# Nanobody mutations against a cyanobacterial DUF4189 protein

The starting design is a 122-residue nanobody (VHH) that lies against a DUF4189 domain-containing protein from Cyanobacteriota, mainly through CDR3. Every structure and binding effect described here is computed, not measured. Numbering is sequential along each chain and follows no antibody scheme.

Target: MLQKLFSKWVVVTALTLPLFGSVHVAKAQNTYGATAYSPTSDATGISWDHATEKEALNAAVAACNQQSGGANDCEPLTSNSNNCGAIAVGKGGAGAGWGDDKAAAEAQALAGCSELEGGSCKIQLSACNN

Starting design: QVQLVESGGGVVQAGGSLRLSCAASGSGYRVNSMAWYRQAPGNVRRLVAAIDFGDDSTNYEDSVRGRFTISRDNAENTVSLQMNSLKPEDTAIYYCNVKAFREELDFYVFSWGQGTQVTVSS

Predicted structure:
């Protein structure tokens, strides 16, 4: 607390309140994305720009099941908010992650996939929330 | 790296039992779920049983329900599949699978084991 000590006179400069502490925040709602993977077909799915995590997860699973050739065993792998998600597939399975842009999300998906045996990791899908 | 080691496969007569085990290892991973899949000759891999590590809920393929039981051992990220009343159609390579999160690097993986053969003779 920086104060100049005046005996009888305090000059209080009226500071505009910082927007951070005194206004109600007109916050844009979070936007959610997700990835999904079929263990039996290697099909993948991705979703973005959903209002809730649950909607994003369900949409990614639905998109994945549509690509699964009737296997219909897609499971959610990861979700993300207000950023980008990606999924990679290799011989040992799948890796998925998120990041502030597509390149960062894809790097995380590949890093996860590269931790698996068998190699041959390849980005399948990536997408960003708005 | 994440690794899965399956064990317990073999040859058994119809009506018999086997117990499979799978251990997941990997520094810095939190296991979310583990599952057993199987692949019969000429077929695709199919889910047999899964267990969620958060709430221990289980899921089974209809053809094994009531005969097979998946369970986990705490502390070791290990699951077992107790297989009772085995039938020739249970003959397959059984694969362990793990869904895990790499905590320091913030990514998820789905990882397969190498598989263990189960053969049920008539």
């Amino acid at each position: 607390m920086l104060q100049k000590l005046f005996s009888k006179w305090v000059v209080v400069t009226a500071l505009t309140l910082p927007l951070f502490g005194s206004v109600h925040v007109a916050k844009a709602q979070n936007t959610y994305g997700a990835t999904a993977y079929s263990p039996t077909s290697d099909a993948t799915g991705i979703s973005w720009d959903h209002a809730t995590e649950k909607e994003a997860l369900n949409a990614a699973v639905a998109a994945c099941n549509q690509q699964s050739g009737g296997a219909n065993d897609c499971e959610p792998l990861t979700s993300n908010s207000n950023n980008c998600g990606a999924i990679a597939v290799g011989k040992g399975g799948a890796g998925a992650g998120w990041g502030d842009d597509k390149a960062a999300a894809e790097a995380q998906a590949l890093a996860g996939c590269s931790e698996l045996e068998g190699g041959s990791c390849k980005i399948q899908l990536s997408a960003c929330n708005n | 790296q994440v690794q899965l080691v399956e064990s317990g496969g073999g040859v058994v007569q119809a009506g018999g039992s086997l117990r499979l085990s799978c251990a997941a290892s990997g520094s810095g991973y939190r296991v979310n779920s583990m599952a057993w899949y199987r692949q019969a000759p000429g077929n695709v891999r199919r889910l047999v049983a899964a267990i969620d590590f958060g709430d221990d809920s289980t899921n089974y393929e209809d053809s094994v329900r009531g005969r097979f039981t998946i369970s986990r051992d705490n502390a070791e990220n290990t699951v077992s599949l107790q297989m009772n009343s085995l039938k020739p159609e249970d003959t397959a390579i059984y694969y362990c699978n793990v869904k895990a999160f790499r905590e320091e690097l913030d990514f998820y993986v789905f990882s397969w084991g190498q598989g263990t053969q189960v053969t049920v003779s008539s």

The binder's Tyr108, Phe110 and Trp112 form backbone hydrogen bonds with the target's Ala96, Ala94 and Gly92, much as neighboring strands do in a sheet. On one side, the binder's Phe107 and Val109 face a target helix running from Gln108 to Glu115. On the other, its Lys99, Tyr108 and Phe110 meet the target strand from Glu75 to Thr78. The framework adds contacts with the target's Pro39, Thr40, Glu115 and Glu117.

Each mutant is built from and compared with the current lead, the best design so far.

## 1. R102N

The binder's Arg102, in CDR3, has no steady target contact. As a variant of the starting design, R102N is predicted to be a stronger binder and becomes the current lead. Asn102 makes no steady contact either, but the binder's Lys99 gains a salt bridge with target Glu75, while its Phe110 leaves target Leu77. The benefit is probably indirect, perhaps through how the loop settles.

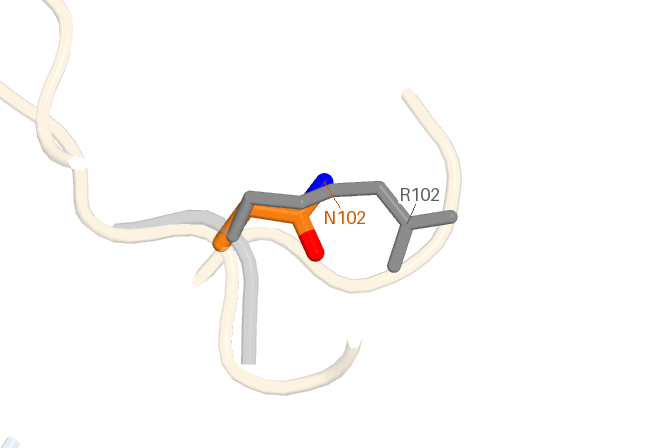
R102N, with the old side chain gray and the new one orange; target residues, blue in close-ups, are too distant to appear here. Only one of the repeated predictions is pictured each time, with dashes for its possible hydrogen bonds; the discussion ignores those that don't recur across predictions.

## 2. F107G

The binder's Phe107, in CDR3, rests on Ala111, Gly112 and Glu115 of the target helix. The F107G variant is predicted to be by far the weaker binder and is dropped. It yields no reliable model of the complex, so its contacts cannot be read. Small helix residues leave a flat surface suited to an aromatic ring, and glycine probably uncovers it while also loosening the loop.

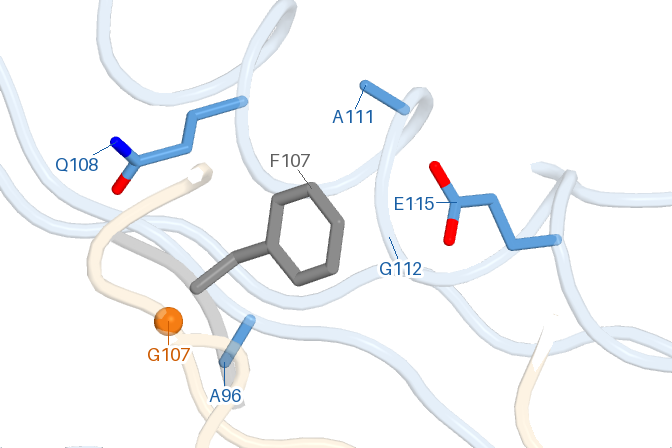
F107G beside target Ala96, Gln108, Ala111, Gly112 and Glu115.

## 3. G28T

The binder's Gly28, in CDR1, has no lasting contact with the target. For this binder, G28T is predicted to hinder binding and is not kept. Thr28 also stays clear of the target. The binder's Val2 loses its backbone hydrogen bond with target Glu115, and its Phe110 regains target Leu77. Threonine may restrict a backbone shape that helps place the nearby N-terminus.

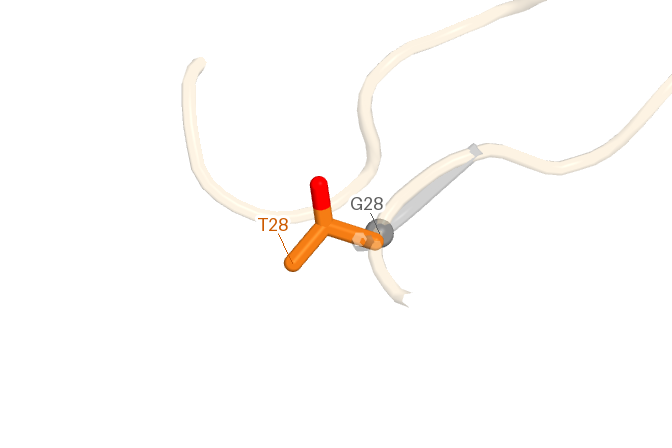
G28T, with no target residue near enough to draw.

## 4. S111A

The binder's Ser111, at the end of CDR3, only grazes target Gly92 and Leu116. Swapped into the current lead, S111A boosts predicted binding and is carried forward. Alanine grazes the same residues, so the contacts do not explain the gain. A methyl group may suit the neighboring leucine better than a hydroxyl that needs a partner.

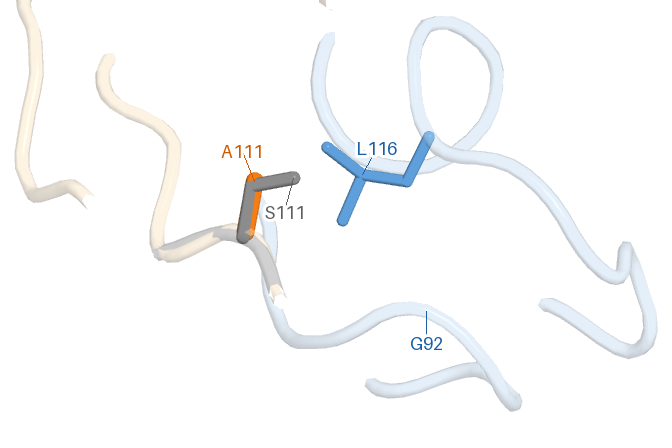
S111A beside target Gly92 and Leu116.

## 5. F107G with Ala111 present

The binder's Phe107 still covers target Ala111, Gly112 and Glu115. When introduced into this lead, F107G severely impairs predicted binding and is again discarded. Gly107 merely brushes target Ala96. The binder's Leu105 moves onto target Ala111 but loses its hydrogen bond to target Gln108. Its Phe110 trades target Pro39 for Glu75 and Leu77, and its Lys99 loses the salt bridge. The ring seems to position the loop as well as cover the helix.

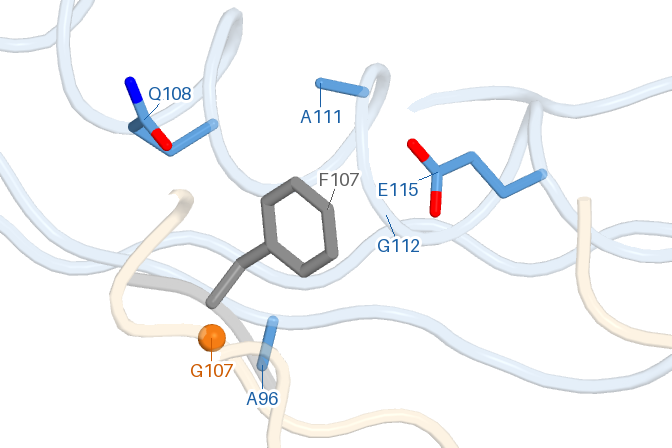
F107G near target Ala96 and the helix residues Gln108, Ala111, Gly112 and Glu115.

## 6. Y108I

The binder's Tyr108, in CDR3, lies against target Leu77, Thr78 and Trp98, with a backbone bond to Ala96. As a variant of the current lead, Y108I is expected to bind about equally well, so tyrosine stays. Isoleucine keeps all these contacts except Trp98, and the binder's Phe110 picks up target Leu77. An aromatic ring appears unnecessary here.

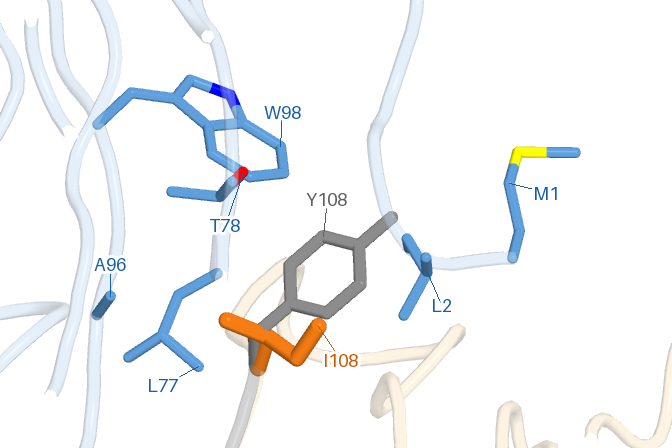
Y108I with target Leu77, Thr78, Ala96 and Trp98.

## 7. D106I

In the current lead, the binder's Asp106, in CDR3, makes only glancing contact with target Trp98 and Gln108. The D106I variant is predicted to be neither stronger nor weaker and is set aside. Isoleucine settles against Trp98, and its backbone hydrogen-bonds to Gln108. These contacts may be too peripheral to matter.

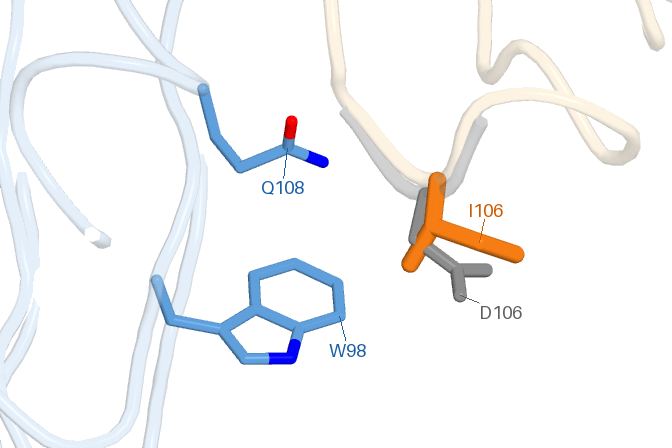
D106I beside target Trp98 and Gln108.

## 8. K99R

The binder's Lys99, in CDR3, forms a salt bridge with target Glu75, hydrogen-bonds to the backbone of Pro76 and leans on Leu77. For this binder, K99R is roughly neutral in predicted binding, and lysine is retained. Arginine still leans on Leu77 and bonds to that residue's backbone instead, without the salt bridge. A long, positive hydrogen-bond donor may be enough, whatever its exact partner.

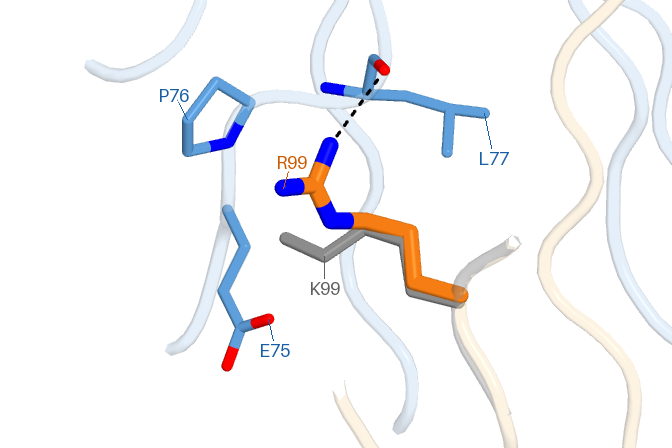
K99R beside target Glu75, Pro76 and Leu77.

## 9. A111I

The binder's Ala111 lightly touches target Gly92 and Leu116. Swapped into the current lead, A111I impairs predicted binding and is not adopted. Isoleucine presses against Leu116, while the binder's Val109 shifts from Leu116 to Glu115. The binder's Val2 exchanges its backbone-to-backbone bond with target Glu115 for one to the side chain, and its Trp112 gains a bond to the backbone of target Pro39. The extra bulk probably displaces neighbors that already fit well.

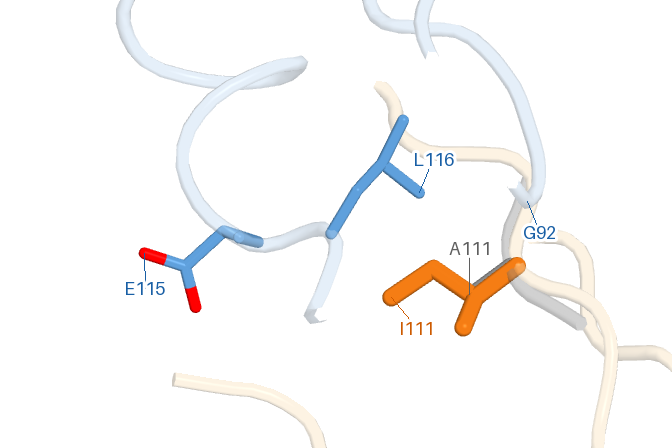
A111I with target Gly92, Glu115 and Leu116.

## 10. Y108N

The binder's Tyr108 contacts target Leu77, Thr78 and Trp98 and pairs its backbone with Ala96. When introduced into this binder, Y108N improves predicted binding and becomes the current lead. Asparagine gives up Trp98, keeps the other contacts and adds a hydrogen bond to Thr78. The binder's Asp106 now rests on Trp98, and its Lys99 comes off Leu77. A compact amide may suit the hydroxyl of Thr78, which isoleucine's side chain cannot hydrogen-bond to.

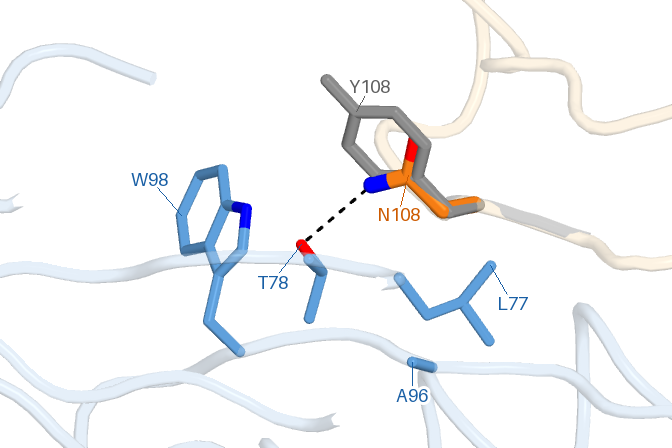
Y108N with target Leu77, Thr78, Ala96 and Trp98.

## 11. F107T

The binder's Phe107 spans target Ala111, Gly112 and Glu115. As a variant of the current lead, F107T is predicted to be a much weaker binder and is dropped. Threonine reaches only Gly112. The binder's Tyr29 and Leu105 gain contact with target Glu115, and its Val2 with target Leu116, but these apparently cannot replace a broad ring on the helix.

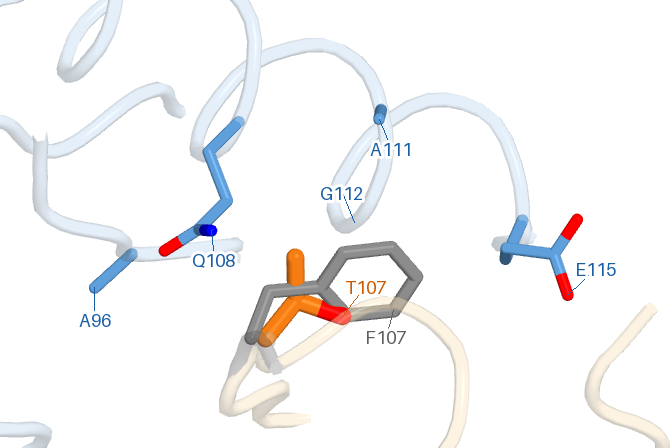
F107T beside target Ala96, Gln108, Ala111, Gly112 and Glu115.

## 12. N108Q

The binder's Asn108 touches target Leu77, hydrogen-bonds to Thr78 and pairs its backbone with Ala96. The N108Q variant is predicted to be neither stronger nor weaker, so asparagine stays. Glutamine keeps the backbone bond and the packing on Leu77 and Thr78. The hydrogen bond to Thr78 goes, as does the contact between binder Asp106 and target Trp98. That bond alone is therefore unlikely to explain asparagine's advantage over tyrosine, and a modestly sized polar group may be what counts.

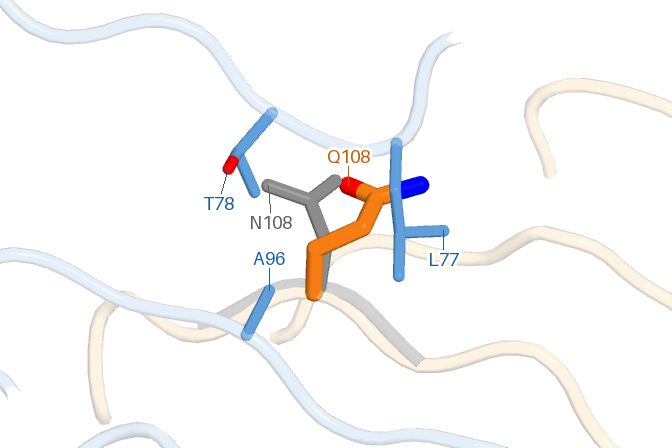
N108Q with target Leu77, Thr78 and Ala96.

## 13. D106F

The binder's Asp106 now sits against target Trp98. For this binder, D106F is predicted to be about neutral and is not carried forward. Phenylalanine only skims target Trp98 and Gln108, while the binder's Val2 gains contact with target Leu116. With acidic, branched and aromatic side chains faring alike, this position appears permissive.

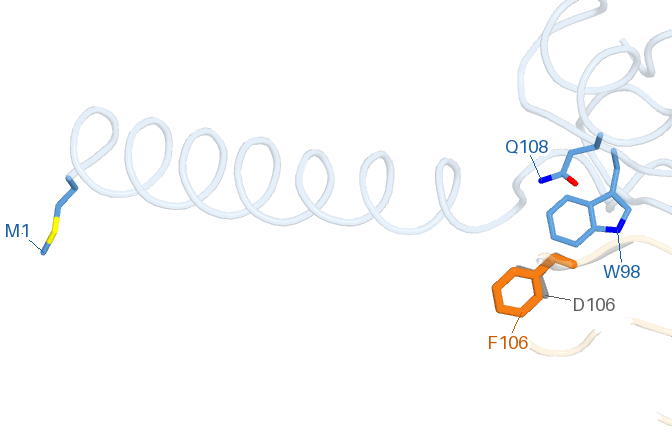
D106F with target Met1, Trp98 and Gln108.

## 14. F107V

The binder's Phe107 lies across target Ala111, Gly112 and Glu115. Swapped into the current lead, F107V sharply weakens predicted binding and is discarded. Valine touches only target Gln108 and Gly112. The binder's Val2 and Ala111 close in on target Leu116, and its Tyr29 on target Glu115. Hydrophobicity alone seems insufficient, since valine, like glycine and threonine, covers less of the helix.

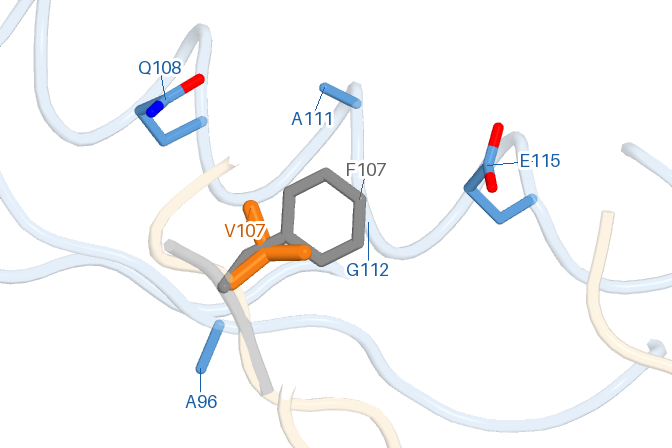
F107V near target Ala96, Gln108, Ala111, Gly112 and Glu115.

## 15. K99D

The binder's Lys99 pairs with the charge of target Glu75 and bonds to the backbone of Pro76. When introduced into this binder, K99D greatly impairs predicted binding and is not kept. Aspartate loses both interactions and puts a negative charge near Glu75. The resulting repulsion likely adds to the loss, despite a new bond from binder Asn108 to the backbone of target Leu77.

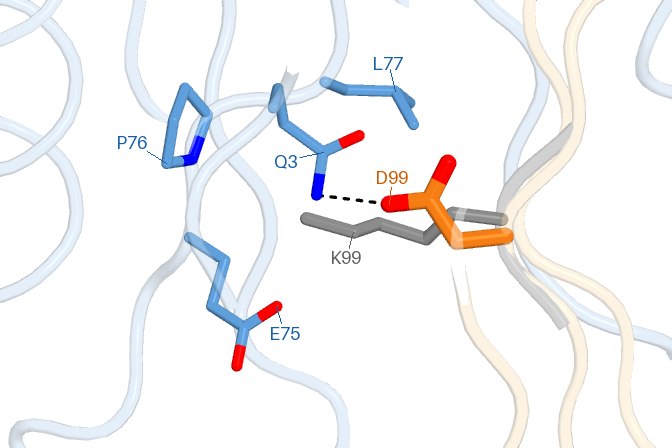
K99D with target Gln3, Glu75, Pro76 and Leu77.

## 16. K99S

The binder's Lys99 again starts out bonded to target Glu75 and Pro76. As a variant of the current lead, K99S is predicted to be a weaker binder, so lysine stays. Serine makes no steady target contact. Its smaller penalty relative to aspartate fits the idea that losing the long, positive side chain costs something and reversing its charge costs more.

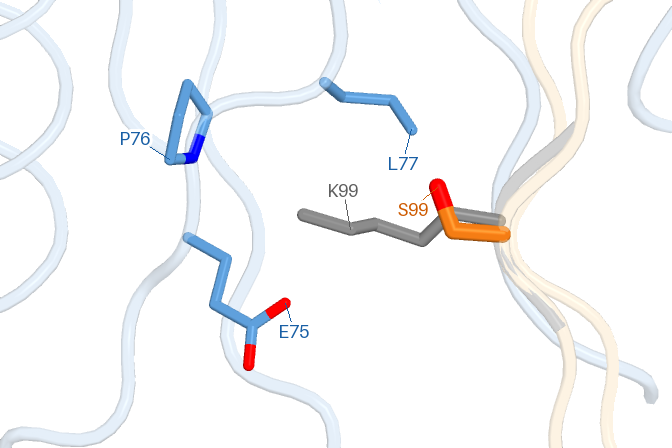
K99S near target Glu75, Pro76 and Leu77.

## What the target wants from a binder

The best design carries R102N, S111A and Y108N. It is predicted to bind far better than the starting design, and its interface is modelled with confidence.

Final design: QVQLVESGGGVVQAGGSLRLSCAASGSGYRVNSMAWYRQAPGNVRRLVAAIDFGDDSTNYEDSVRGRFTISRDNAENTVSLQMNSLKPEDTAIYYCNVKAFNEELDFNVFAWGQGTQVTVSS

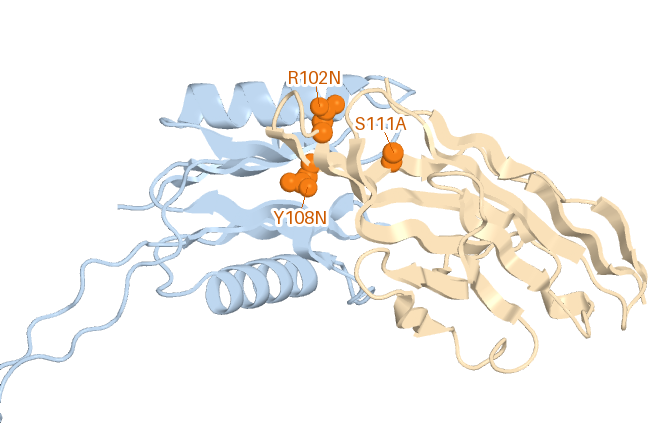
The final complex, with the target pale blue, the binder pale orange and the side chains changed from the start as orange spheres.

The predictions favor a CDR3 that pairs its backbone with the target's Gly92 to Ala96 stretch and holds on at both sides. At binder position 107 they favor phenylalanine on the target helix, and smaller glycine, threonine and valine are all very costly. At position 99 they favor lysine or arginine toward target Glu75 to Leu77, and disfavor a short side chain, especially an acidic one.

Binder position 108 does best with asparagine or glutamine beside target Thr78. Position 111 prefers alanine to serine or bulky isoleucine, while position 106 accepts varied chemistry. Away from the interface, the predictions favor asparagine over arginine at 102 and glycine over threonine at 28. The binder's Val109, Phe110, Trp112 and other framework contacts also support the modelled interface, but their preferences remain untested.